# Nanobody swaps against the transcriptional regulatory protein OmpR

Target, OmpR from Planctomycetota (possibly a single domain): MVASPSTTYRVLIADDDAGFRETLESILEPHFLTLSVPSAERALEIVEHEPIHLALFDMHMHLLTGLDALRIIQQVRTGLPCILITADLTERLAQEARAAQAYGVLRKPVSRRDLLSEVYTALRDRYHDPNIPCTVS

Starting nanobody and first template, numbered sequentially along the chain: QVQLVQSGGGLVQAGGSLRLSCAASVRISSIDILGWYRQAPGKQRELVADILNDGRTGYADSGKGRFTISRDNAKNTVYLQMNRLKPEDTAVYYCHALIFRGGIISAWGQGTQVTVSS

All structures and outcomes here are computed predictions, untested by experiment.

## Step 1. Leucine in place of Ile104

Ile104, in the binder's CDR3, lies against the target's helical Leu44, Glu48 and Val76 and makes a backbone hydrogen bond to Glu48. Relative to the template, leucine here makes a poorer predicted binder. The variant cannot be placed reliably on the target, so no contacts explain why such a conservative swap fails. Ile104 stays.

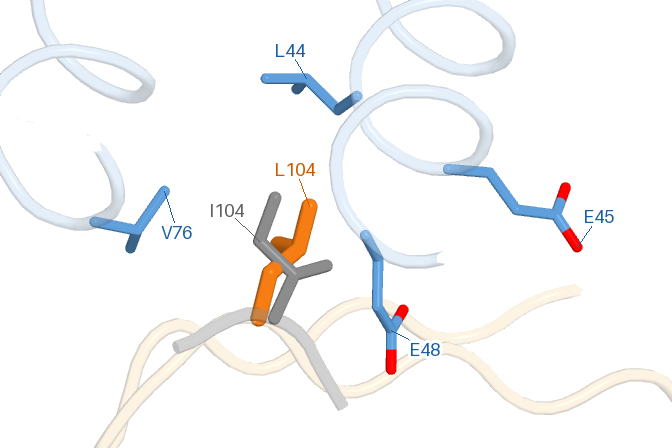
Leucine (orange) in place of the binder's Ile104 (gray), with target Leu44, Glu45, Glu48 and Val76 in blue. Dashes in these pictures mark polar contacts in a single prediction; only those that persist from model to model count as bonds in the text.

## Step 2. Tyrosine in place of Ile33

Ile33, in the binder's CDR1, touches target Glu41 on a helix and Leu64 in a loop. Predicted binding by the tyrosine variant far surpasses that of the template.

Tyr33 keeps Glu41 and trades Leu64 for Leu63. Elsewhere, binder Asp50 gains contact with target His62, and binder Arg56 gains a hydrogen bond to the backbone of Leu63. The broad aromatic ring probably helps seat CDR2 against this target loop. The variant becomes the template.

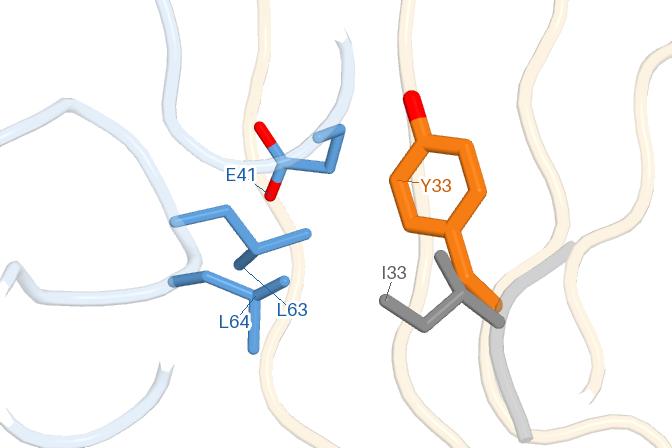
Tyrosine in place of Ile33, with target Glu41, Leu63 and Leu64.

## Step 3. Histidine in place of Ser106

Ser106, in the binder's CDR3, rests against target Glu45 and hydrogen-bonds to it. Introducing histidine sharply lowers the predicted affinity.

His106 touches target His49 instead. Binder Arg56 also loses its hydrogen bond to target Leu63, and binder Leu98 its contact with target Glu41. The ring may be too bulky for a spot that suits a small hydroxyl, disturbing the wider interface. Ser106 is kept.

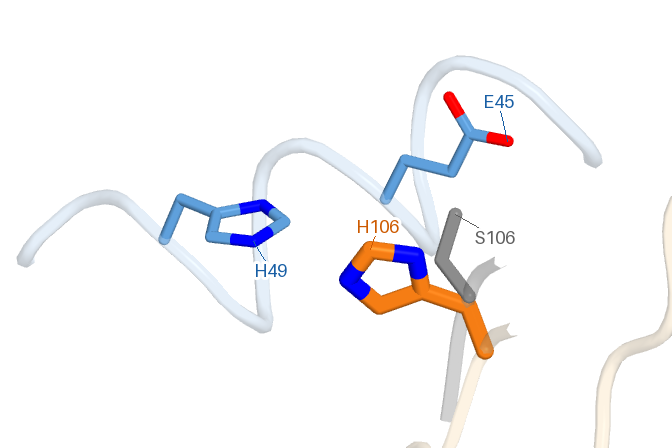
Histidine in place of Ser106, with target Glu45 and His49.

## Step 4. Tryptophan in place of Arg56

Arg56, in the binder's CDR2, forms a salt bridge with target Asp68 and a hydrogen bond to the backbone of Leu63. According to the structural model, tryptophan greatly decreases binding.

The nanobody docks differently, with Trp56 against target Pro38 and His62. An indole offers surface but no positive charge for Asp68, which may explain the shift. The template is unchanged.

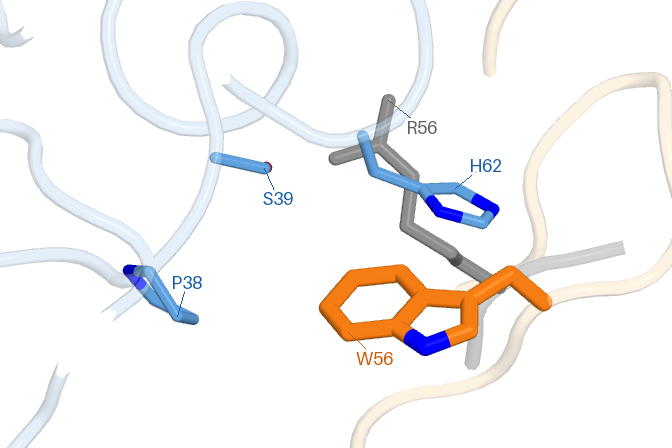
Tryptophan in place of Arg56, with the old binder laid onto the new pose and target Pro38, Ser39 and His62 drawn.

## Step 5. Leucine in place of Tyr33

The binder's Tyr33 contacts both Glu41 and Leu63 of the target. Introduced into the template, leucine produces a large loss in predicted binding.

Leu33 reaches only Glu41. Binder Arg56 loses its bonds to target Leu63 and Asp68, and binder Ile104 loses its backbone hydrogen bond to target Glu48. Hydrophobicity alone seems insufficient, since leucine and isoleucine both lack tyrosine's reach, flat ring and hydroxyl. Tyr33 stays.

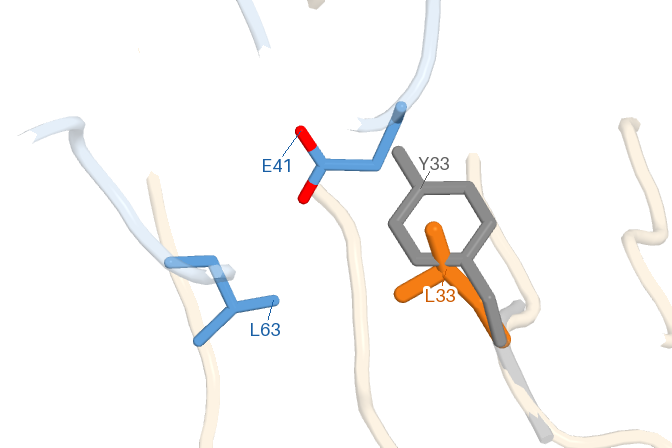
Leucine in place of Tyr33, with target Glu41 and Leu63.

## Step 6. Serine in place of Arg56

Serine replaces the binder arginine that links target Asp68 and the Leu63 backbone. The predicted outcome for binding is a decline.

The binder shifts to another pose, where Ser56 only grazes target Arg42. Serine can donate a hydrogen bond, but it is probably too short, as well as uncharged, to do arginine's job. Arg56 is retained.

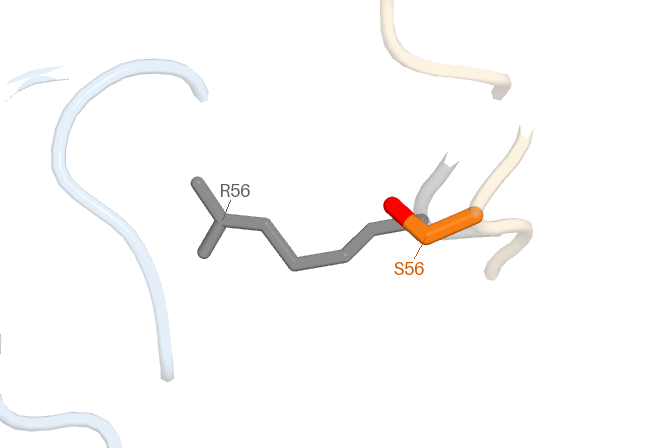
Serine in place of Arg56, with the old binder laid onto the new pose and no target residue close enough to draw.

## Step 7. Proline in place of Leu52

Leu52, in the binder's CDR2, nestles against the target's loop residues Leu63 and Leu64. Relative to the template, proline makes a much poorer predicted binder.

No dependable docking emerges. Proline shortens the hydrophobic side chain, removes a backbone NH and restricts the backbone, any of which could be responsible. Leu52 stays.

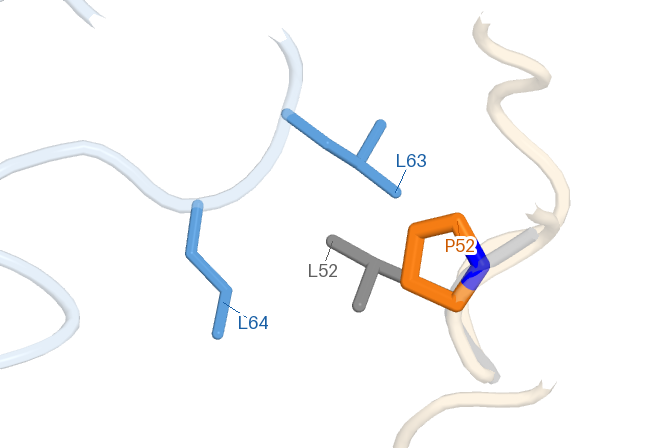
Proline in place of Leu52, with the variant laid onto the template's pose beside target Leu63 and Leu64.

## Step 8. Glycine in place of Arg56

This swap removes the binder side chain that bonds to target Asp68 and Leu63. Predicted binding by the glycine variant trails far behind that of the template.

Its position on the target is uncertain. Large, small and absent side chains have now all fared worse than arginine, suggesting that its long, positively charged hydrogen-bond donor is what matters. Arg56 remains.

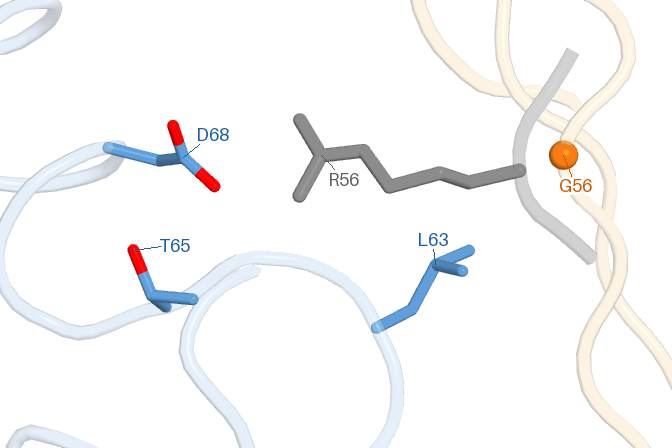
Glycine in place of Arg56, with the variant laid onto the template's pose beside target Leu63, Thr65 and Asp68.

## Step 9. Leucine in place of Ile104

The swap from step 1 returns, now on the template carrying Tyr33. Binder Ile104 still touches target Leu44, Glu48 and Val76, with a backbone hydrogen bond to Glu48. Introducing leucine raises the predicted affinity.

Leu104 keeps all three neighbors and adds target Val47, though it gives up the backbone bond. Binder Ser106 exchanges its hydrogen bond to target Glu45 for two to Glu48, one through the backbone, and binder Leu98 now meets target Leu44.

Leucine branches farther from the backbone than isoleucine and may fill this hydrophobic patch better. Only Tyr33 distinguishes this variant from that of step 1, so the benefit appears to depend on it, perhaps because it steadies the pose. Leu104 joins the template.

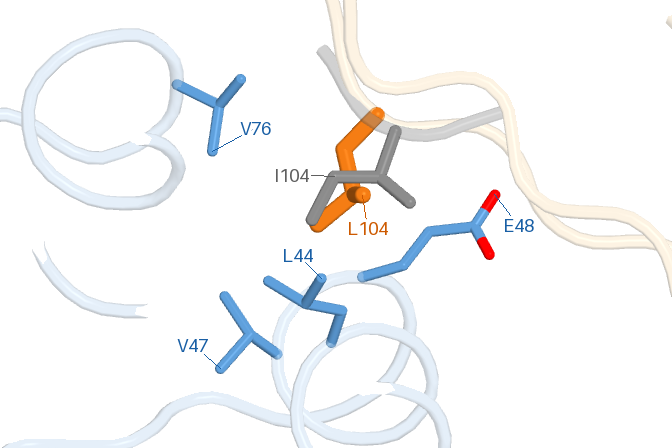
Leucine in place of Ile104, with target Leu44, Val47, Glu48 and Val76.

## Step 10. Alanine in place of Leu104

The binder's Leu104 covers target Leu44, Val47, Glu48 and Val76. According to the structural model, alanine strongly decreases binding.

The complex has no well-defined arrangement. A lone methyl group probably leaves most of the hydrophobic patch uncovered. Leu104 is kept.

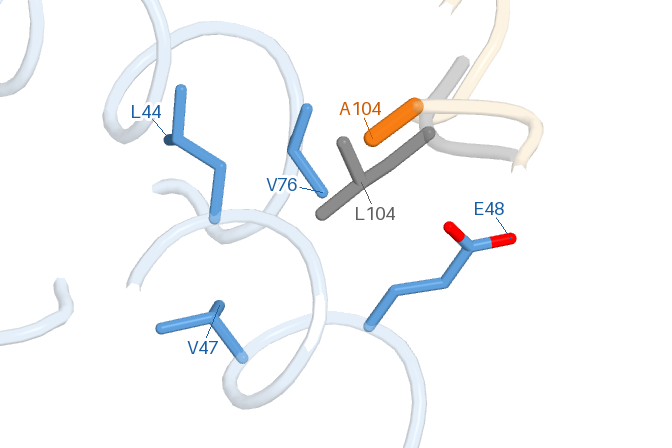
Alanine in place of Leu104, with target Leu44, Val47, Glu48 and Val76.

## Step 11. Arginine in place of Leu104

The same binder leucine sits among three nonpolar target residues and the acidic Glu48. Introduced into the template, arginine produces a large loss in predicted binding.

Again the nanobody cannot be placed with confidence. Any attraction to Glu48 is presumably outweighed by the cost of pushing a charge against leucine and valine side chains. The template keeps Leu104.

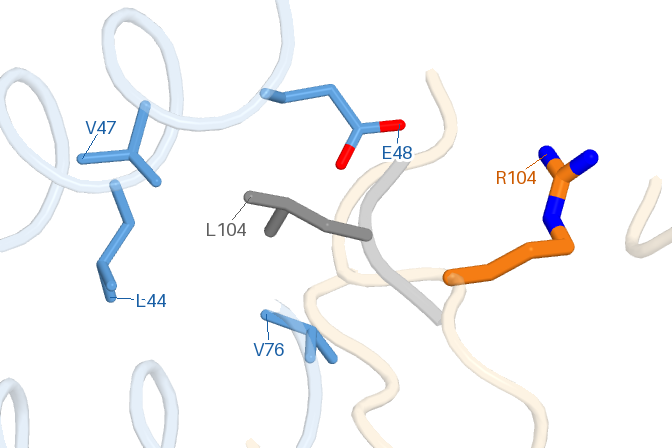
Arginine in place of Leu104, with target Leu44, Val47, Glu48 and Val76.

## Step 12. Glutamate in place of Tyr33

Glutamate replaces the binder tyrosine that lies against target Glu41 and Leu63. The predicted outcome for binding is a steep decline.

No reliable complex is obtained. The swap removes the ring and adds a negative charge near target Glu41, so lost packing and repulsion are both plausible causes. Tyr33 remains.

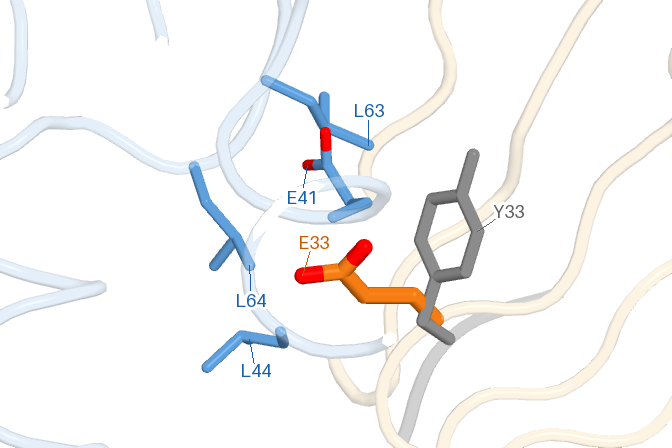
Glutamate in place of Tyr33, with the variant laid onto the template's pose beside target Glu41, Leu44, Leu63 and Leu64.

## Step 13. Phenylalanine in place of Gly58

Gly58, in the binder's CDR2, makes only glancing contact with target His62 and Leu63. Relative to the template, phenylalanine makes a better predicted binder.

Phe58 settles against His62. Its ring likely fills space that glycine left open and gives the histidine an aromatic partner. Phe58 is carried forward.

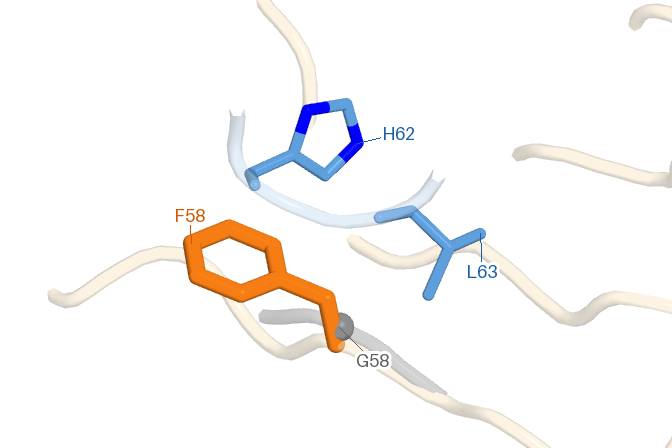
Phenylalanine in place of Gly58, with target His62 and Leu63.

## Step 14. Glutamate in place of Leu104

In the template, binder Leu104 contacts target Leu44, Val47, Glu48 and Val76. Predicted binding by the glutamate variant falls far short of the template's.

The docking is unresolved. A carboxylate would sit poorly on the nonpolar residues and could repel Glu48. Since arginine also fails, the site seems to reject either charge. Leu104 stays.

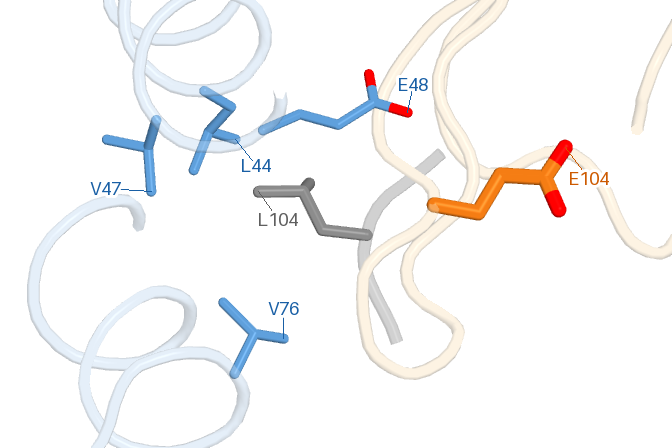
Glutamate in place of Leu104, with the variant laid onto the template's pose beside target Leu44, Val47, Glu48 and Val76.

## Step 15. Asparagine in place of Ser106

Binder Ser106 now touches target Glu45 and makes two hydrogen bonds to Glu48. Introducing asparagine lowers the predicted affinity.

Asn106 still touches Glu45 but forms neither bond. Like histidine, it is polar but larger than serine, and probably cannot adopt the same close geometry. Ser106 is retained.

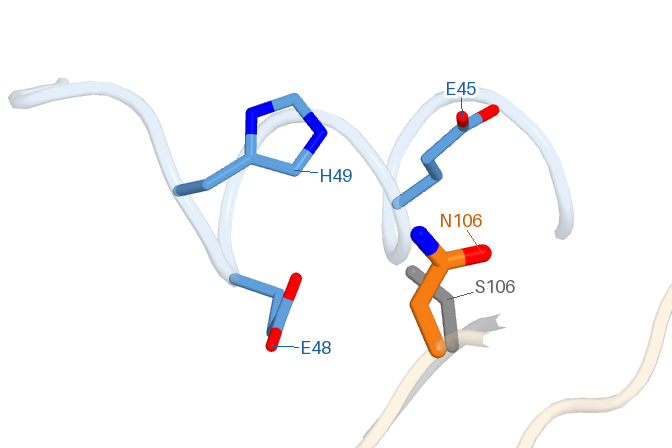
Asparagine in place of Ser106, with target Glu45, Glu48 and His49.

## The resulting design

The best design is the variant from step 13, carrying Tyr33, Phe58 and Leu104. It is predicted to bind far better than the starting nanobody, and its interface is modelled with confidence.

Final sequence: QVQLVQSGGGLVQAGGSLRLSCAASVRISSIDYLGWYRQAPGKQRELVADILNDGRTFYADSGKGRFTISRDNAKNTVYLQMNRLKPEDTAVYYCHALIFRGGLISAWGQGTQVTVSS

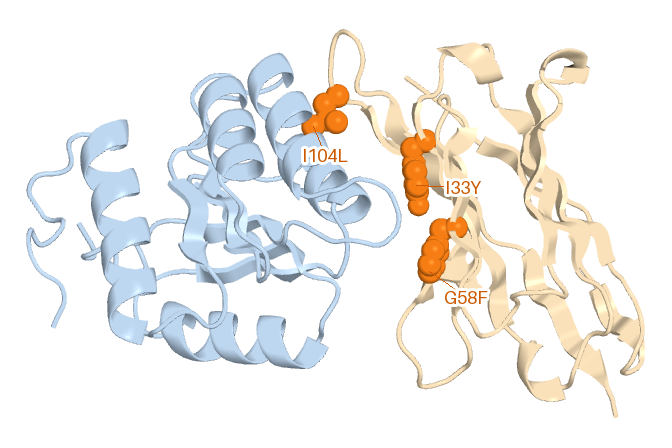
The whole final complex, with the target in pale blue, the binder in pale orange and the side chains that differ from the start as orange spheres.

## What the target wants from a binder

Around the target loop from His62 to Leu64, the predictions favor broad, largely nonpolar side chains beside one positive anchor. On the binder, Tyr33 spans target Glu41 and Leu63, Leu52 covers Leu63 and Leu64, and Phe58 meets His62. Arg56 ties the Leu63 backbone to Asp68.

On the target's helices, they favor a sizable aliphatic residue at binder position 104, with leucine preferred once Tyr33 is present. A small hydroxyl at 106 suits the acidic surface of target Glu45 and Glu48. Binder Tyr37, Leu47, Asp50, Leu98, Phe100 and Trp108 also contribute contacts but are never varied, so their preferences are unknown, including whether Asp50 suffers from lying near target Glu41.

The predictions argue against aliphatic or acidic residues at binder position 33, proline at 52, losing the arginine at 56, a tiny or charged side chain at 104, and larger polar residues at 106.